# Antibody Fv variants against a cyanobacterial PIN domain protein

The target is a PIN domain-containing protein from Cyanobacteriota, or possibly one domain of it: MKLLLDTHIWLWYLLGDQRLSSQITTAIADPNTELWLSPISIWETLILAEKRRISLHPDPITWVNLALKTLKTHEAVMNYAIAILNRHISLPHQDPSDRFIVATAIYYGLTLATVDANITSNSAIQTVS

The starting binder is an antibody Fv: VH: QVQLQESGPGLVKPSETLSLTCTVSGFDISRYTIHWVRQAPGKGLEWLGVIDYSGDPYYNTPFTSRLTISVDTSKNQFSLKLSSVTAADTAVYYCARMSMLVLDHWGQGTLVTVSS VL: EIVLTQSPDFQSVTPKEKVTITCRASQSVYKNLHWYQQKPDQSPKLLIKHASTLQSGIPSRFSGSGSGTDFTLTINSLEAEDAATYYCQQSYSFTLTFGQGTKLEIK

Co-folded model of the target and the binder:
């Protein structure tokens, strides 16, 4: 399985948050699962820390770099096609960052790990929740 | 089968450099981090630092000026060097693999004694 | 730095009794708290991962509980082979820290 982690799933896993489902935890732990992460999720994480919505030790930049070394993921590189695809997705009222992550999943043919009901209910998007 | 094995000189003189090697097998080193942990005789465990296969280490704060951790990916070998040693650096030194945020496999450890 | 404080430091125990060891973190580590067993002259061995998940090959008499700052390792019906030192360890901060250890001896 090729699994793209949304920002909250990635953070919940690394922080040990109990909101993370056993299904997603099992998928991440499976050595046959290929994990992917978007640069948008790194950007969102740093914004959350800047706004003091999460506390990352010893500091947000060091934490992110160690997190990326600790949980190996394929970088889902941003490109023009993903930006254009963002405009074609039927997800009304979604954050621009959420739309980019979904467009990334479609572009690279990835299954998206997410708990967002607007995304999981969309049959055009393969999800795990 | 995952294996880690530490090796080194056993005895090091004060003010010299302690040098250890951890040889690993049974897993893809590009997917995991390797951690170094030491234990002074009769004492607890002390984390020293971490490295990945790209060779980018991160050290525990007290050791940043004396500690060097490195990797030779062609030999599946991780190395630790600790400079300017004293009797306080006498310990069993372990290497361990981190998987899923836990140190799931440890080497047997190697005792290094710092003595004149 | 996240400090882990174990209790007790030492306990002399009778076989078949229930043993409880606690670990308190100086700040929340959520469930990123793990337990290791170390027998004399051996390396540490993972027992419990992520507060409560038993590592493969570990006897079911071992269990873990807790989240946040307060964690417990329980040995139901202690066996002679369980005489060892037990350490908690957090990986929440990636600057890993260990508790000071709890030594169990058979009475």

All structures and binding effects described here are computed rather than measured. Binder residues are marked HC for the heavy chain or LC for the light chain, and unmarked residues belong to the target. Numbering runs sequentially along each chain, without an antibody numbering scheme.

## The site

The Fv lies across two main patches of the target. In one, the helical residues Tyr13, Leu14 and Leu15 lead into a loop containing Gly16 and Gln18. The first light-chain complementarity-determining region (CDR-L1) hydrogen-bonds to the backbone here, while CDR-H3 rests against Tyr13 and Leu14 and reaches Ile28 and Ala29.

The other patch is a helical surface bearing Trp63, Leu66, Ala67, Lys69 and Thr70, followed by Lys72 in a loop. Aromatic side chains from both antibody chains cover its nonpolar part, and HC Asp52 and HC Asp56 form salt bridges to its lysines.

Each variant is compared with the parent sequence, meaning the best-ranked design at that point.

## Glycine in place of LC Tyr30

Predicted binding strength for the variant with glycine in place of LC Tyr30 is far higher than for the parent sequence. The CDR-L1 tyrosine lies against Leu15, Gly16 and Asp17, whereas glycine only grazes the first two. Contacts also shift across the heavy chain. HC Arg31 reaches His74, and HC Met100 meets Leu35 and trades its packing against Tyr13 for a hydrogen bond from its own backbone. HC Thr33 leaves Lys69, and HC Tyr58 leaves Thr62.

Removing the ring, or freeing the loop backbone, may let the whole Fv settle more favorably. The substitution is carried forward.

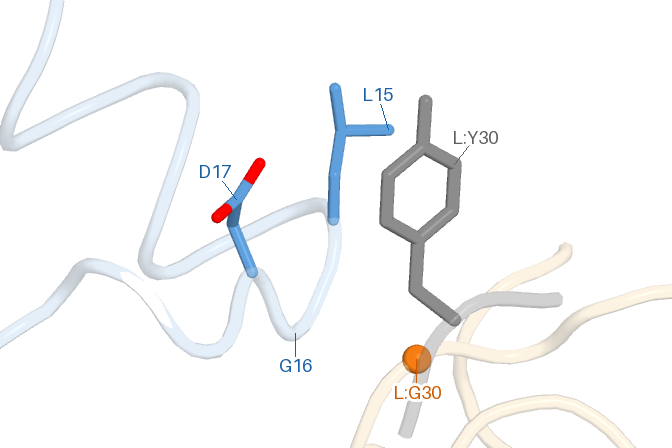
Glycine in place of LC Tyr30, with the old side chain gray, the new residue orange, and target Leu15, Gly16 and Asp17 blue. Throughout, dashed lines are the polar contacts of just the one model drawn; only those that persist from model to model count as bonds in the text.

## Serine in place of HC Asp56 and tryptophan in place of HC Leu101

Modeling suggests that, with serine in place of HC Asp56 and tryptophan in place of HC Leu101, the binder loses much of its affinity. In the parent sequence, the CDR-H2 aspartate forms a salt bridge with Lys69, and the CDR-H3 leucine sits against Tyr13 and Leu14.

The variant cannot be placed reliably on the target, so its contacts are unknown. Serine lacks the charge and tryptophan may be too bulky, but their effects cannot be separated. Neither is kept.

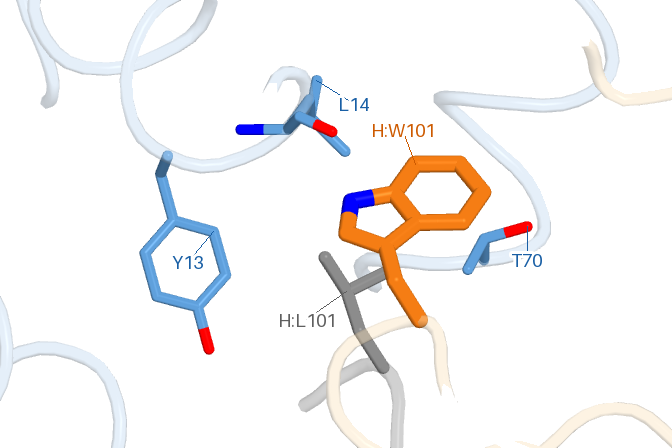
Tryptophan in place of HC Leu101, with target Tyr13, Leu14 and Thr70.

## Phenylalanine in place of LC Tyr92

Phenylalanine in place of LC Tyr92 yields a binder predicted to be about equivalent to the parent sequence. Either ring at this CDR-L3 position rests on Leu15, which suggests that the hydroxyl adds little in this setting. Tyrosine stays.

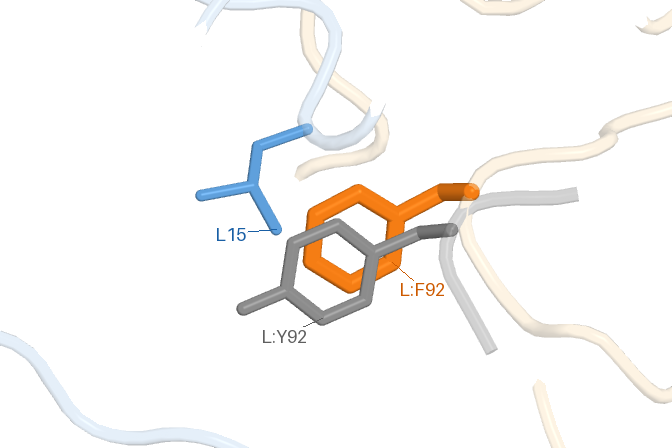
Phenylalanine in place of LC Tyr92, beside target Leu15.

## Valine in place of LC Asn32

The variant with valine in place of LC Asn32 behaves in the model as a severely compromised binder. The CDR-L1 asparagine hydrogen-bonds to the backbone of Leu14 and lies against Gly16. Valine has no polar side-chain group and makes only glancing contact with Leu14, Leu15 and Gly16.

The lost hydrogen bond is a likely cause, and new contacts from HC Thr33 and the HC Asp56 backbone to Lys69 do not compensate. Asparagine is retained.

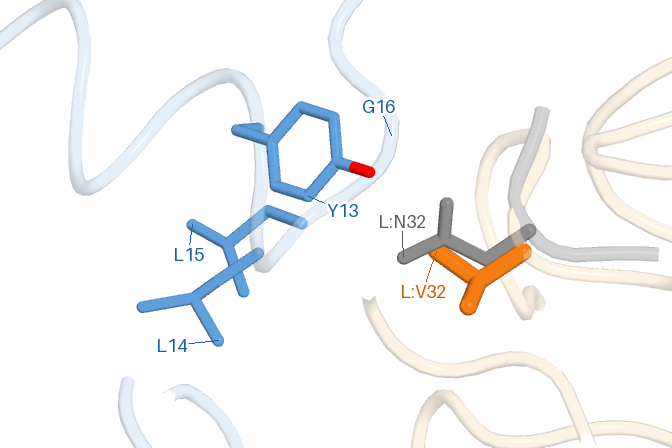
Valine in place of LC Asn32, with target Tyr13, Leu14, Leu15 and Gly16.

## Glutamine in place of HC Arg31 and isoleucine in place of LC Lys31

With glutamine in place of HC Arg31 and isoleucine in place of LC Lys31, binding is expected to strengthen greatly. In CDR-H1, glutamine gives up the arginine's contact with His74 and only brushes Lys72. In CDR-L1, isoleucine preserves the backbone-to-backbone hydrogen bond with Gly16 and the contact with Gln18, and adds packing against Gly16.

HC Thr33 and HC Tyr58 regain Lys69 and Thr62, respectively. HC Met100 reaches Leu71 but loses Leu35 and its hydrogen bond to Tyr13. A closer fit at Gly16 could help, as could less positive charge near the target's lysines, but neither substitution can be credited alone. Both are carried forward.

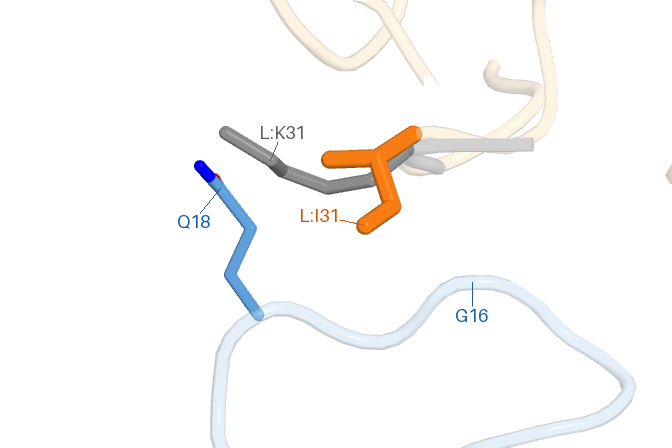
Isoleucine in place of LC Lys31, with target Gly16 and Gln18.

## Leucine in place of HC Tyr58

Computed binding strength with leucine in place of HC Tyr58 is far lower than for the parent sequence. The CDR-H2 tyrosine spans Thr62 and Leu66, while leucine reaches only Leu66. HC Leu101 also loses contact with Tyr13. A broad, flat ring probably covers this surface better than a shorter, branched side chain. Tyrosine remains.

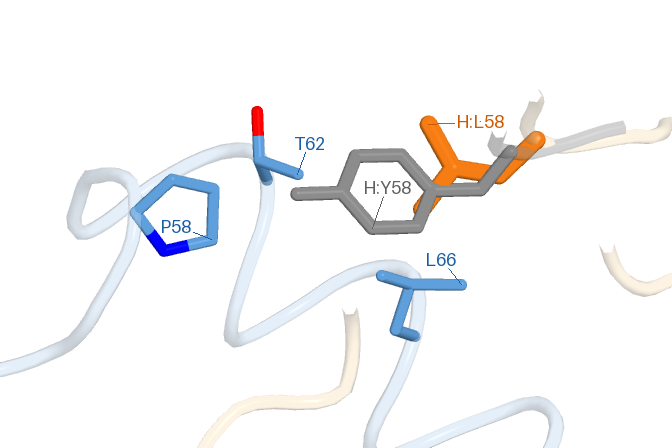
Leucine in place of HC Tyr58, with target Pro58, Thr62 and Leu66.

## Histidine in place of HC Ser54 and asparagine in place of HC Asp56

Modeling suggests a large loss of affinity with histidine in place of HC Ser54 and asparagine in place of HC Asp56. In the parent sequence, both CDR-H2 residues face Lys69, the serine making marginal contact and the aspartate a salt bridge.

No dependable bound structure emerges for the variant. Asparagine has roughly the shape of aspartate without its charge, so loss of the ion pair is a plausible cause, although crowding by histidine is also possible. The parent sequence stands.

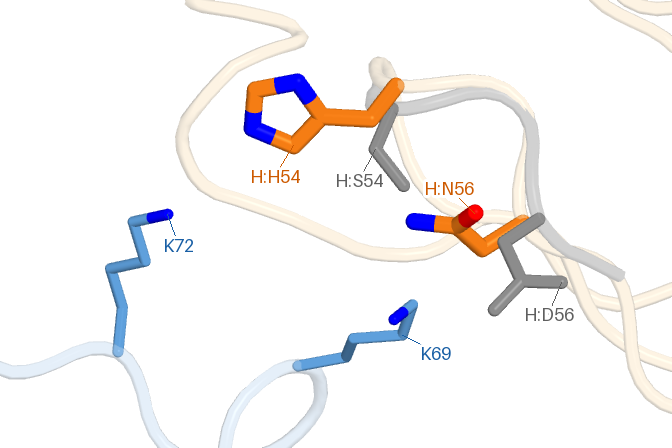
Histidine in place of HC Ser54 and asparagine in place of HC Asp56, laid onto the earlier design's pose beside target Lys69 and Lys72.

## Threonine in place of LC Ile31

Threonine in place of LC Ile31 yields a binder modeled as roughly equal to the parent sequence. The main-chain hydrogen bond with Gly16 persists, as does contact with Gln18. Threonine exchanges packing against Gly16 for a side-chain hydrogen bond to its backbone, while HC Leu101 loses contact with Tyr13. These changes appear to balance, and isoleucine is kept.

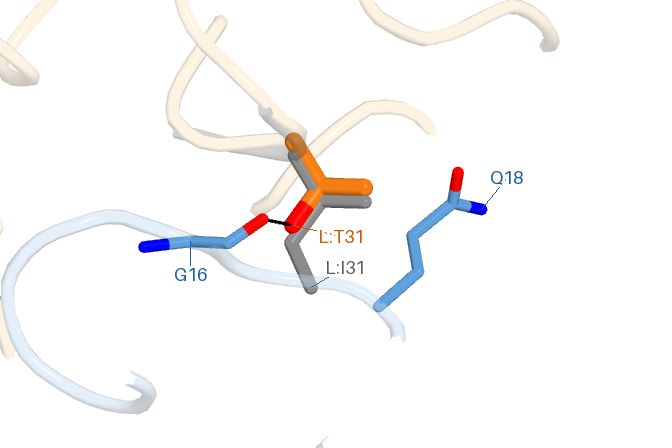
Threonine in place of LC Ile31, with target Gly16 and Gln18.

## Phenylalanine in place of LC Tyr92, in the HC Gln31 and LC Ile31 background

On this parent sequence, the variant with phenylalanine in place of LC Tyr92 behaves in the model as a compromised binder. Both rings lie against Leu15, so the contacts do not explain the decline. Tyrosine is retained.

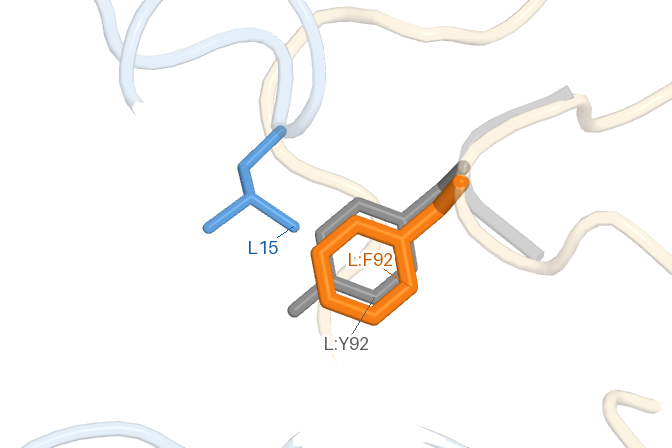
Phenylalanine in place of LC Tyr92, next to target Leu15.

## Lysine in place of HC Met100

With lysine in place of HC Met100, the hold on the target is predicted to strengthen. The CDR-H3 methionine lies against Tyr13, Ile28 and Leu71. Lysine runs along Ile28, Ala29 and Leu35, and its side chain hydrogen-bonds to the backbone of target Ile28, Asp30 and Thr33. Its own backbone bonds to Tyr13.

Lysine probably suits this spot because its methylene chain offers nonpolar contact while its ammonium group satisfies carbonyls where a helix gives way to a loop. Elsewhere, HC Asp56 trades packing against Lys69 for a backbone hydrogen bond, and LC Asn32 gains contact with Gly16 and a bond to the Tyr13 backbone. HC Tyr58 loses Thr62, and LC Ile31 loses Gln18. The substitution is carried forward.

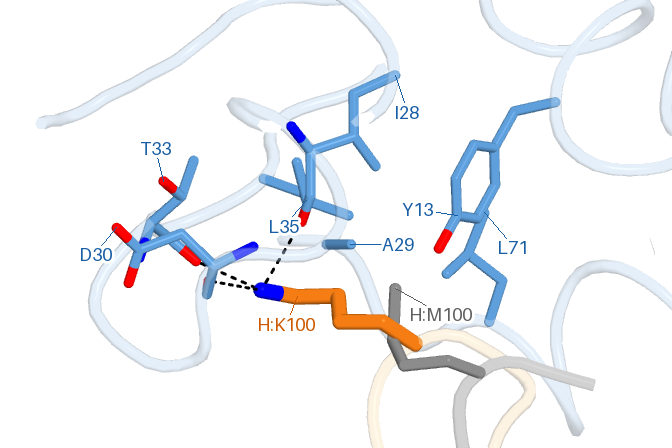
Lysine in place of HC Met100, with target Tyr13, Ile28, Ala29, Asp30, Thr33, Leu35 and Leu71.

## Phenylalanine in place of HC Tyr58 and arginine in place of LC Ile31

Predicted binding strength with phenylalanine in place of HC Tyr58 and arginine in place of LC Ile31 seems level with the parent sequence. Phenylalanine keeps the contact with Leu66. Arginine preserves the main-chain bond with Gly16 while shifting its packing from Gly16 to Gln18.

Unless opposing effects cancel, the ring matters more than the hydroxyl at HC position 58, and LC position 31 tolerates a positive charge. Neither substitution is adopted.

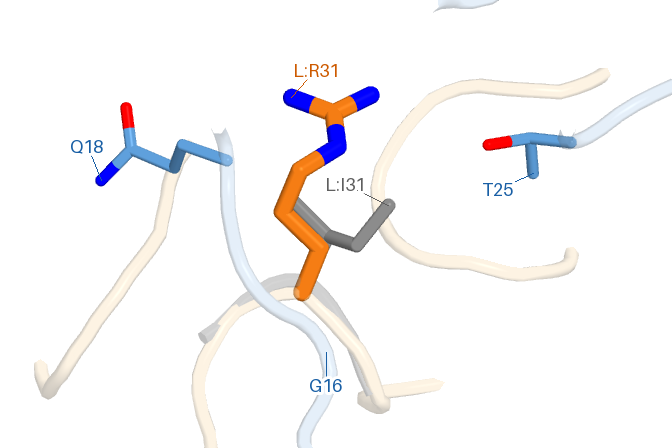
Arginine in place of LC Ile31, with target Gly16, Gln18 and Thr25.

## Proline in place of LC Phe94

Modeling suggests that, with proline in place of LC Phe94, the binder's affinity falls sharply. The CDR-L3 phenylalanine covers Trp63, Leu66, Ala67 and Thr70. Proline reaches only the first two, and LC His50 loses contact with Thr25. The smaller ring probably leaves this largely nonpolar patch underfilled and may also distort the loop. Phenylalanine stays.

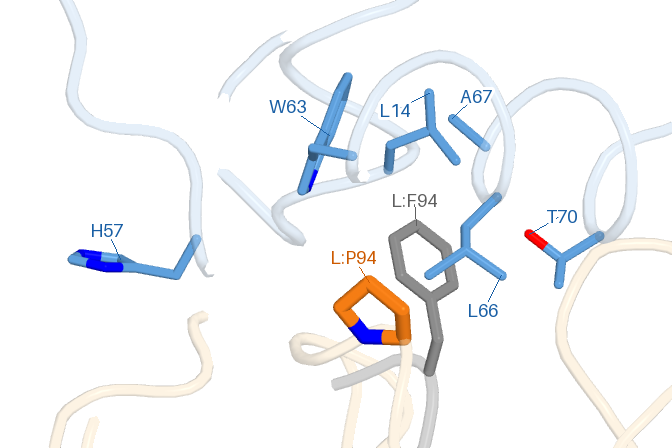
Proline in place of LC Phe94, with target residues including Trp63, Leu66, Ala67 and Thr70.

## Glutamine in place of HC Leu101 and glycine in place of LC Asn32

Glutamine in place of HC Leu101, together with glycine in place of LC Asn32, is predicted to yield a looser binder. Leucine contacts Tyr13, Leu14 and Thr70, whereas glutamine packs only against Tyr13 and hydrogen-bonds to the Leu14 backbone. Glycine forfeits the asparagine's bonds to the backbone of Tyr13 and Leu14 and scarcely meets Gly16.

The new hydrogen bond apparently cannot offset these losses, though the share of each substitution is unknown. Both are set aside.

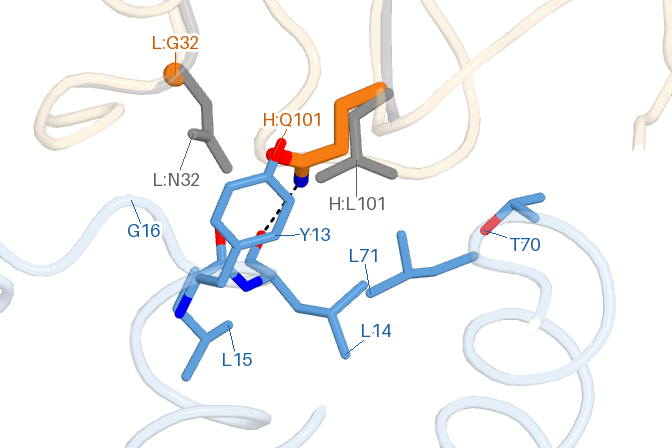
Glutamine in place of HC Leu101 and glycine in place of LC Asn32, with target Tyr13 through Gly16, Thr70 and Leu71.

## Phenylalanine in place of LC Tyr92, in the HC Lys100 background

Here the variant with phenylalanine in place of LC Tyr92 behaves in the model as a binder about equivalent to the parent sequence. Contact with Leu15 is again preserved. Removing the hydroxyl brings no predicted advantage in any of the three backgrounds, and tyrosine remains.

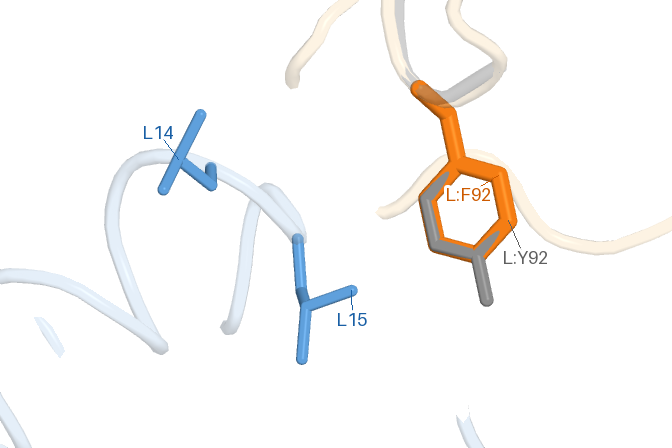
Phenylalanine in place of LC Tyr92, with target Leu14 and Leu15.

## What the target favors

The best-ranked design carries HC Gln31, HC Lys100, LC Gly30 and LC Ile31. It is predicted to bind far better than the starting Fv, and its interface is modeled with confidence.

Its sequence is: VH: QVQLQESGPGLVKPSETLSLTCTVSGFDISQYTIHWVRQAPGKGLEWLGVIDYSGDPYYNTPFTSRLTISVDTSKNQFSLKLSSVTAADTAVYYCARMSKLVLDHWGQGTLVTVSS VL: EIVLTQSPDFQSVTPKEKVTITCRASQSVGINLHWYQQKPDQSPKLLIKHASTLQSGIPSRFSGSGSGTDFTLTINSLEAEDAATYYCQQSYSFTLTFGQGTKLEIK

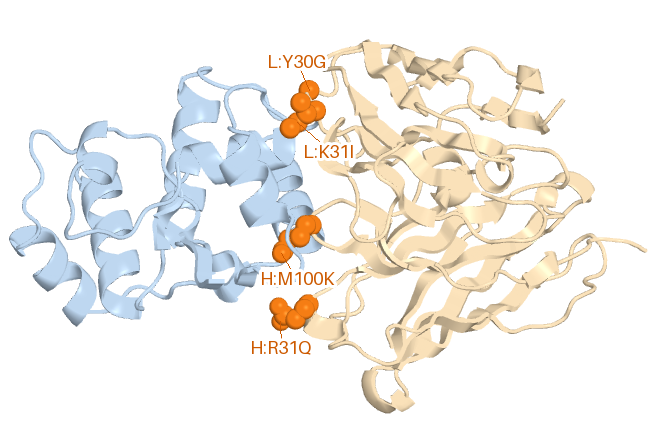
The whole final complex, with the target pale blue, the binder pale orange, and side chains that differ from the start as orange spheres.

The predictions favor a binder that hydrogen-bonds to the target's exposed backbone. Lysine at HC position 100 serves target Ile28, Asp30 and Thr33, and asparagine at LC position 32 serves Tyr13 and Leu14. Nearby, glycine is much preferred to tyrosine at LC position 30. LC position 31 bonds to Gly16 through its main chain and appears to accept varied side chains.

On the nonpolar surfaces, the predictions favor aromatic rings: phenylalanine at LC position 94 over the Trp63 patch, tyrosine or probably phenylalanine at HC position 58 against Leu66, and tyrosine as the safer choice at LC position 92 against Leu15. HC Leu101 and the salt-bridging HC Asp56 are best retained, although the evidence for both comes only from paired substitutions. HC Thr33, HC Asp52, LC His50 and LC Ser67 also contact the target, but their preferences are untested.

The changes to avoid, on these predictions, are removing the amide at LC position 32, replacing the aromatic ring at HC position 58 or LC position 94 with a smaller aliphatic residue and, less certainly, neutralizing HC Asp56 or putting a much bulkier or polar side chain at HC position 101.